Student: The target is the glycosyl transferase family 28 C-terminal domain-containing protein from the Terrabacteria group.

Target sequence: MIFVTVGTHEQSFNRLIQCIDELKLENVISENIVIQTGFSTYVPLNCEWKKIFSYKEMKEMVHDARIIITHGGPSSFIMPLQVGKIPIVVPRQKQFDEHVNDHQLEFAKEVEKRQGNIIVIEGIEQLQNKILNYDQIVMEMPKGIKSHNKKFNNELEKLVEEIFTVALK

Starting nanobody: QVQLVETGGGLVQPGGSLRLSCAASGFTVSDSWLGWARQVPGKGLEWVSRIYIDGRIYYQDSVKGRFTISRDNAKSTVYLQMNSLKPEDTAVYYCAKREPTEESGRFLWGQGTQVTVSS

Predicted complex (target, then binder):
């Protein structure tokens, strides 16, 4: 199944939720889809959804999903990395009134550049291609990126903390 | 308490017709989101047709003009009339109901009925 989370930020992320719901409507995606909708105002018609998942529920969904699609919040896209899964990351953007700034976008692009272990989507139209070609994209990644590794995950967590600490200062 | 039971599947030759029935209990069919999905061998589950609460009807492109979804409120039954059947229509067909709350939306599924289109 595919798990999608927009996090729990107060601004809507309808751009992501609507895109996924339409892909399911058109049968572009045959897999089961479960969406954490948070405080977004769009209600999916063709996918399963829940507003808020507990931490335990989030861990279970990430463990059970083949593909995890997250917003650009680091705590959300680190969870799949910790279990050896490559997330598709769709950062919230100021231009769409999804966040007060573009920090998610800039941060996700930097992680993709430095680590190569996430798939960043800036334009929502790219999402369909990344989902349909997900297995191929992951197969073509270097082997060290795909393996579950405590040292690798700890280094990623430190990188995330460093980037956030600098941005806050 | 809420139940969906599909019937009307079977073996049919290409170009033939079948009518699937979904007997519903524990809710009012006229007030519900209802649909048909199918699981094609080697593929996942895909939506075939839906009736929304407001009465809008959706068909996937591969079945438009060949399949017709309908409901009979007096019989608490949802139908899928399948005409001009093709081998690629071979699948297990499921009836589905949307169960939304303020906090979540899930589907309730029937057990399915097999449709096989073969010479």
């Amino acid at each position: 199944m595919i798990f999608v989370t927009v996090g729990t930020h107060e601004q809507s992320f309808n751009r992501l939720i609507q895109c996924i719901d339409e892909l399911k409507l058109e049968n572009v995606i045959s897999e089961n889809i479960v969406i954490q909708t948070g405080f977004s105002t769009y209600v999916p018609l063709n996918c399963e959804w829940k507003k808020i998942f507990s931490y335990k529920e989030m861990k279970e969904m990430v463990h059970d999903a083949r593909i995890i699609i997250t917003h650009g919040g680091p705590s959300s896209f680190i969870m799949p990395l910790q279990v050896g899964k490559i997330p598709i990351v769709v950062p919230r953007q100021k231009q769409f009134d999804e966040h007060v700034n573009d920090h998610q976008l800039e941060f996700a692009k930097e992680v993709e550049k430095r680590q190569g272990n996430i798939i960043v989507i800036e334009g929502i139209e790219q999402l369909q291609n990344k989902i349909l070609n997900y297995d191929q994209i992951v197969m073509e990644m270097p082997k060290g990126i795909k393996s579950h590794n405590k040292k690798f995950n700890n280094e990623l967590e430190k990188l995330v903390e460093e980037i956030f600490t600098v941005a806050l200062k | 308490q809420v139940q969906l039971v599909e019937t009307g599947g079977g073996l049919v030759q290409p170009g033939g017709s079948l009518r699937l029935s979904c007997a519903a209990s524990g809710f009012t069919v006229s007030d519900s989101w209802l649909g048909w999905a199918r699981q094609v061998p080697g593929k996942g589950l895909e939506w075939v047709s839906r009736i929304y609460i407001d009465g809008r009807i959706y068909y996937q492109d591969s079945v438009k003009g060949r399949f017709t979804i309908s409901r009979d409120n007096a019989k608490s039954t949802v139908y899928l009339q399948m005409n001009s059947l093709k081998p690629e229509d071979t699948a297990v067909y499921y009836c589905a109901k949307r169960e939304p709350t303020e906090e979540s939306g899930r589907f309730l599924w029937g057990q399915g009925t097999q449709v096989t289109v073969s010479s």

Tutor: All structures and outcomes here are computed, so any verdict on binding describes a predicted interface, with no experiment behind it.

Student: Numbering straight along each chain, what does R106K in the binder's CDR3 do?

Tutor: It underperforms in silico, so the start remains the working design. R106 only grazes target E48, yet with lysine the model cannot place the binder reliably. The charge is unchanged, and so faint a contact does not explain the result.

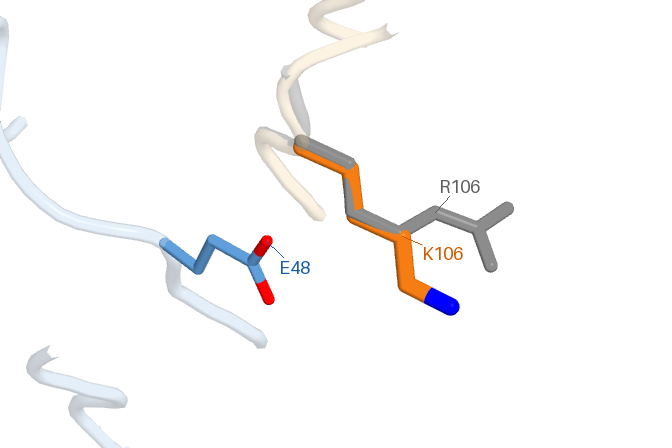
R106K, with the old side chain in gray, the new one in orange and target E48 in blue. Each close-up shows one of several predicted models, with close polar atoms joined by dashes; the text follows the consensus of the predictions, so the two can differ.

Student: What about R98N, also in CDR3?

Tutor: The calculation favors it, and it becomes the working design. R98 hydrogen-bonds to the backbone of target P44 and C47, whereas asparagine just brushes target P44 and L45. Binder R50 also loses its hydrogen bond to the target's L25 backbone, and binder Y52 its bond to target N46. These losses do not account for the gain, though the long, charged arginine may be awkward to accommodate against this loop.

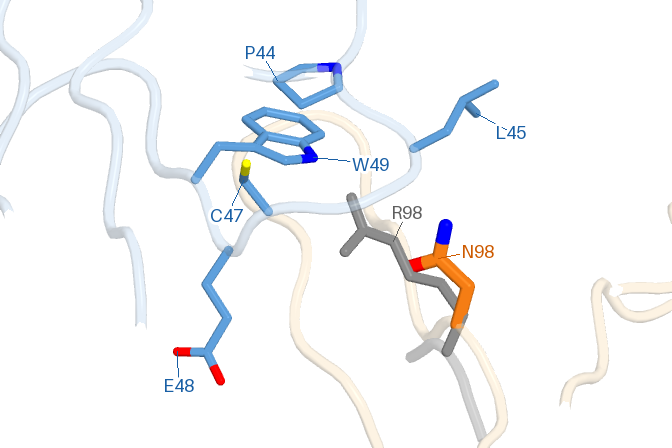
R98N beside target P44, L45, C47, E48 and W49.

Student: How does the CDR3 pair E103G and S104R fare?

Tutor: That mutant is far less likely to bind, by the model. In the working design, E103 pairs backbone to backbone with target K51, and S104 rests against target K50. The mutant has no dependable pose. Glycine may loosen the loop, and arginine may be repelled by those lysines, but the effects cannot be separated.

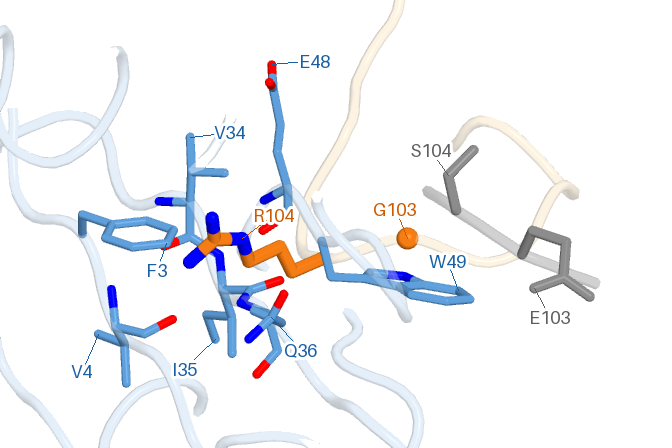
E103G and S104R laid onto the earlier design's pose, with target residues including Q36, E48 and W49.

Student: And Y52F in CDR2?

Tutor: It outperforms the working design by a wide margin in silico and is carried forward with R98N. Y52 by now only skims target L45, while phenylalanine packs against target L25 and L45. Removing the hydroxyl plausibly lets the ring settle against these nonpolar leucines. Hydrogen bonds also appear elsewhere: from the backbone of the binder's own framework L45 to target K24, from binder W47 to the target's N46 backbone, and from binder N98 to the target's L45 backbone.

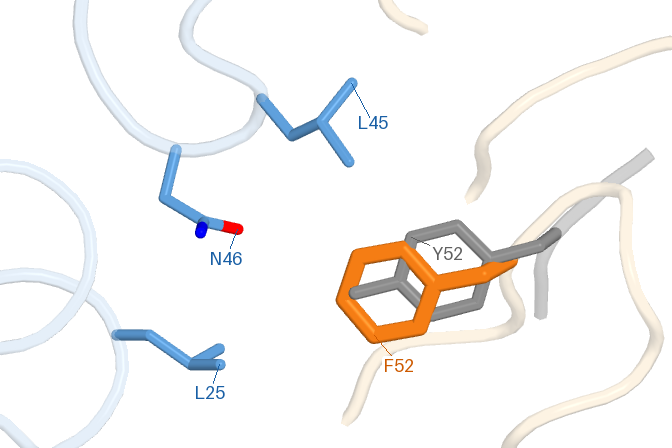
Y52F with target L25, L45 and N46.

Student: What happens with F107S in CDR3?

Tutor: The calculation strongly disfavors it. F107 lies across target L45, N46, C47 and E48, and with serine no convincing bound arrangement emerges. A small polar side chain probably cannot replace the broad surface that the ring lays over this stretch.

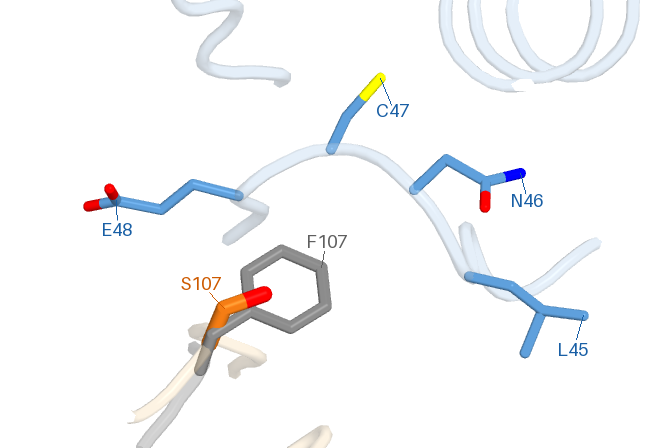
F107S with target L45, N46, C47 and E48.

Student: Suppose F52V in CDR2 is combined with N98F in CDR3?

Tutor: Together they underperform badly in silico, so F52 and N98 stay. Valine has no lasting contact with the target leucines that F52 reaches. F98 packs against target L45 but gives up asparagine's hydrogen bond to that residue's backbone. Binder W33 loses its packing on target L45, and the bonds from binder L45 to target K24 and binder W47 to target N46 disappear, although the F107 backbone gains one to target E48. Either mutation could be responsible.

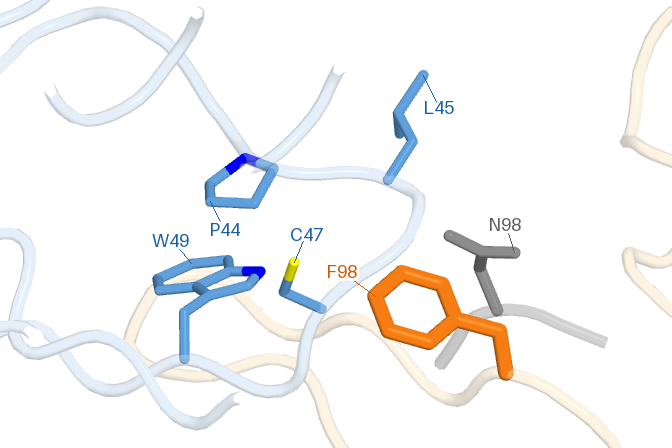
N98F with target P44, L45, C47 and W49.

Student: What does E103W in CDR3 give?

Tutor: By the model, binding becomes much less likely. E103 has its backbone hydrogen bond to target K51, while the tryptophan mutant cannot be positioned with any certainty. Tryptophan has the same backbone groups, so I infer that its bulk, or the loss of negative charge near the target's lysines, is the difficulty.

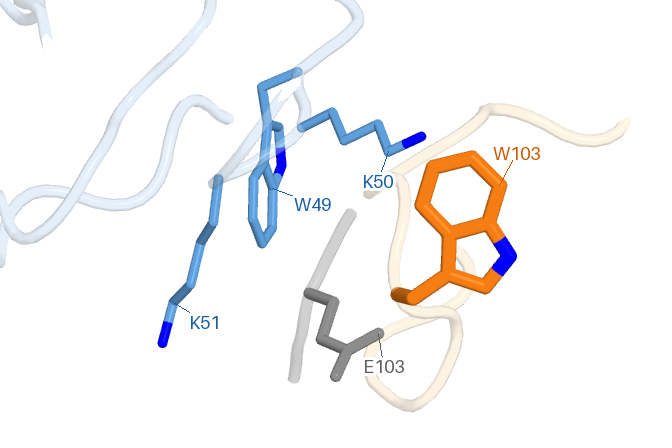
E103W laid onto the earlier design's pose, with target W49, K50 and K51.

Student: How about W33H in CDR1 with E99Q in CDR3?

Tutor: This mutant is favored by the calculation, and both mutations join the working design. Histidine sits against target L45 as tryptophan does, and neither E99 nor Q99 keeps a steady hold on the target. Binder W47 gains packing on target L25 and N46, while F52 loses its contact with target L25. A smaller ring at position 33 might let its neighbors resettle, but removing the charge at 99 could matter too, so neither gets the credit alone.

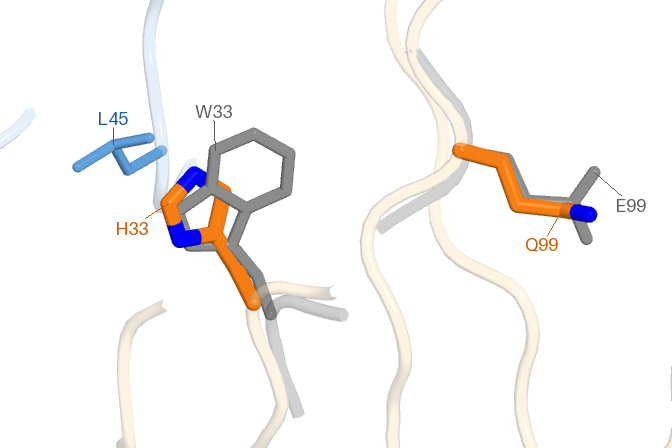
W33H and E99Q with target L45.

Student: What comes of E103D in CDR3?

Tutor: It performs about the same in silico, and the working design keeps E103. Aspartate preserves the backbone pairing with target K51. Set beside the tryptophan result, this suggests that the position suits an acidic side chain of either length.

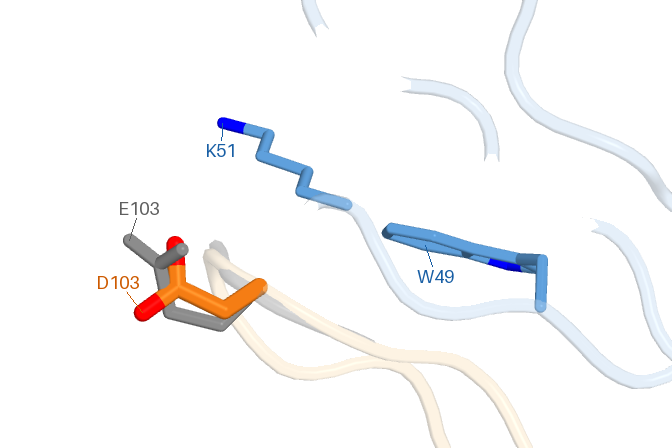
E103D with target W49 and K51.

Student: And Y58L in CDR2 together with R106L in CDR3?

Tutor: The pair is heavily disfavored by the calculation. L58 still touches target L25 but lacks the hydroxyl with which tyrosine bonds to that residue's backbone, and binder W47 loses its packing there. L106 lies more closely against target E48 than arginine does, yet offers that acid no opposite charge. Lost polar interactions are a plausible cause, though the blame cannot be assigned to one position.

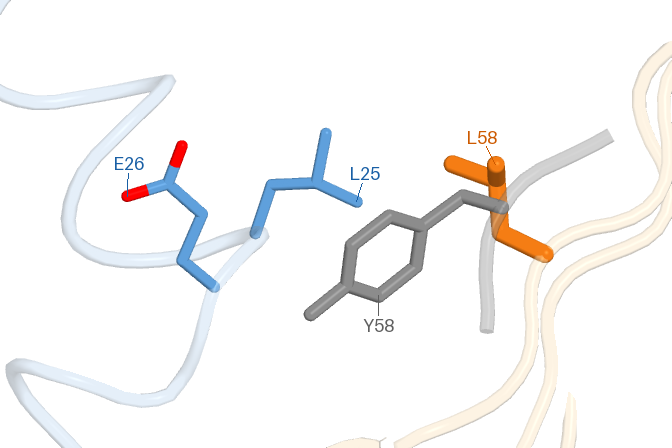
Y58L with target L25 and E26.

Student: What about F52M in CDR2 plus G105Y in CDR3?

Tutor: The model rates this mutant far less likely to bind. In the working design, F52 leans on target L45 and G105 pairs with the backbone of target W49. After the mutations, the binder's placement is unresolved. Flexible methionine may be a poor substitute for a flat ring, or tyrosine may crowd the closely paired backbones.

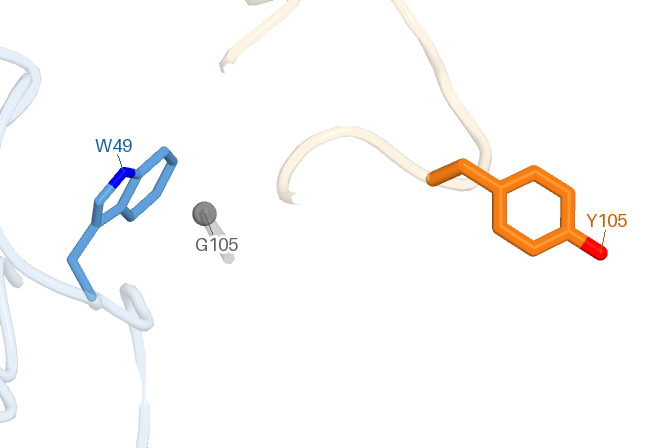
G105Y laid onto the earlier design's pose, with target W49.

Student: How does R56M in CDR2 compare?

Tutor: The calculation has no real preference, so R56 stays. Arginine only brushes target L45, and methionine makes no persistent contact. The position appears to lie at the rim of the interface, where its charge contributes little.

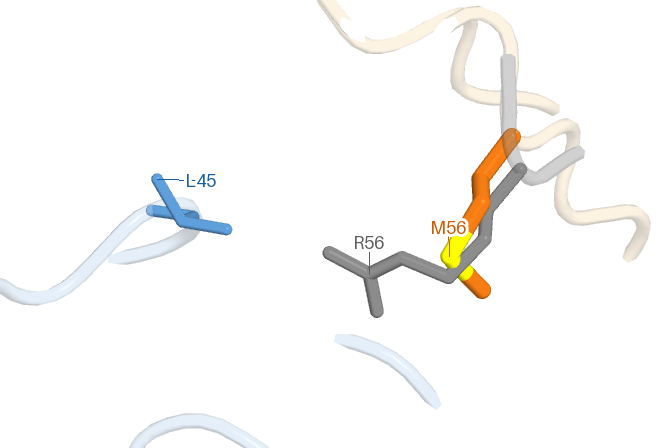
R56M with target L45.

Student: What does E102K in CDR3 do?

Tutor: It is about as likely to bind, by the model, and is not carried forward. The E102 backbone hydrogen-bonds to target K51, whereas lysine makes only glancing contact with target W49 and K51. Elsewhere, binder K43 gains packing on target S30 and binder W47 loses it on target L25. Since reversing the charge is tolerated, an acid seems unnecessary here.

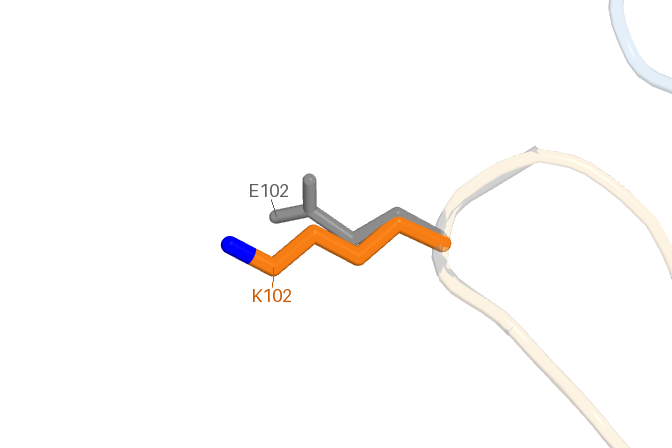
E102K, with no target residue close enough to be drawn.

Student: And R50Y in CDR2?

Tutor: It underperforms severely in silico. R50 hydrogen-bonds to target N46 and to the backbone of target L45, and the tyrosine mutant finds no trustworthy pose. A rigid ring tipped with a hydroxyl probably cannot reproduce the reach and donor geometry of arginine's guanidinium group.

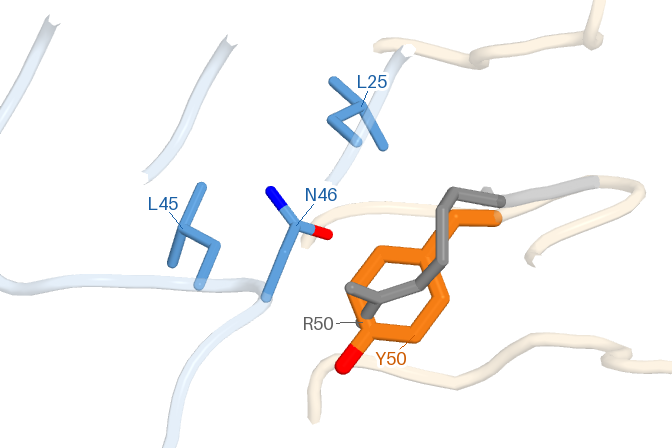
R50Y with target L25, L45 and N46.

Student: What happens with G105W in CDR3?

Tutor: The calculation disfavors it by a large margin. Tryptophan retains glycine's backbone bond to target W49 and adds packing on target L45 and W49. However, binder W47 no longer packs against target L25 and N46, and binder E102 loses its bond to target K51. The large ring seems to gain local contact by shifting the rest of the interface.

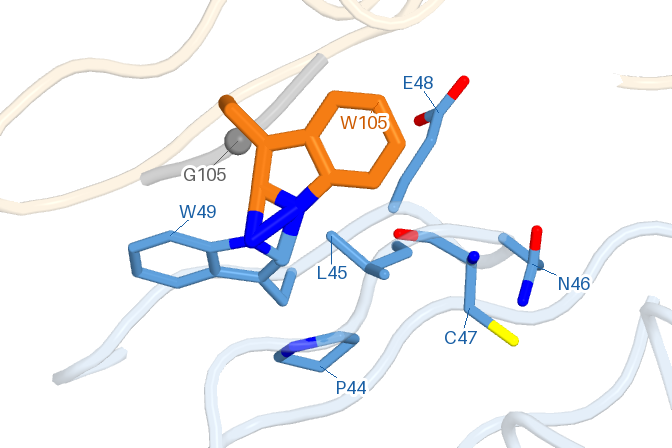
G105W with the target stretch from P44 to W49.

Student: How does R50Q in CDR2 fare?

Tutor: Binding is much less likely, by the model, so R50 stays. Arginine's hydrogen bonds to target L45 and N46 give way to a complex with no well-defined arrangement. Glutamine can donate hydrogen bonds, but it is shorter and uncharged. Together with R50Y, this suggests that a polar group alone is not enough.

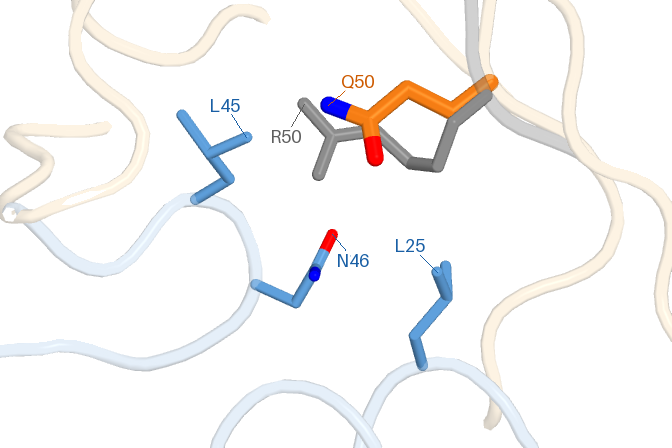
R50Q laid onto the earlier design's pose, with target L25, L45 and N46.

Student: Which design ranks highest overall?

Tutor: The working design carrying W33H, Y52F, R98N and E99Q. It far outperforms the start in silico, and its interface is predicted with confidence.

Final sequence: QVQLVETGGGLVQPGGSLRLSCAASGFTVSDSHLGWARQVPGKGLEWVSRIFIDGRIYYQDSVKGRFTISRDNAKSTVYLQMNSLKPEDTAVYYCAKNQPTEESGRFLWGQGTQVTVSS

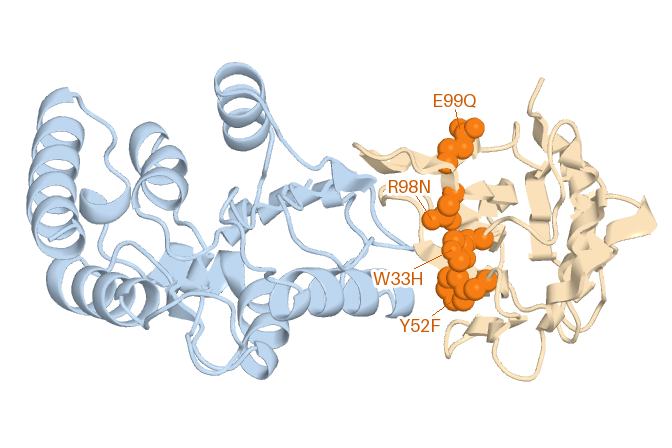
The whole final complex, with the target in pale blue, the binder in pale orange and the side chains that differ from the start as orange spheres.

Student: So what does this target want from a binder?

Tutor: The predictions favor rings around target L25 and L45, supported by hydrogen bonds to the nearby backbone. On the binder, that means phenylalanine over tyrosine at 52, and F107 covering target L45 through E48. Framework W47 packs against target K24, L25 and N46, while H33 meets target L45 and Y58 bonds to target L25. The evidence for those last residues is thinner, since W47 is never varied and positions 33 and 58 change only in pairs.

For polar contacts with the target's loop at L45 and N46, the calculation prefers arginine at binder position 50 but the shorter, neutral asparagine at 98. Where CDR3 runs along target W49 to K51, it favors backbone pairing, with glycine at 105 and an acid at 103. Arginine is also preferred to lysine at 106, for unclear reasons, while positions 56 and 102 tolerate the changes tried.

The predictions argue against large rings at binder positions 103 and 105, a small polar residue at 107, and replacing R50. They also give no automatic reward for extra local contact, especially when contacts elsewhere are lost.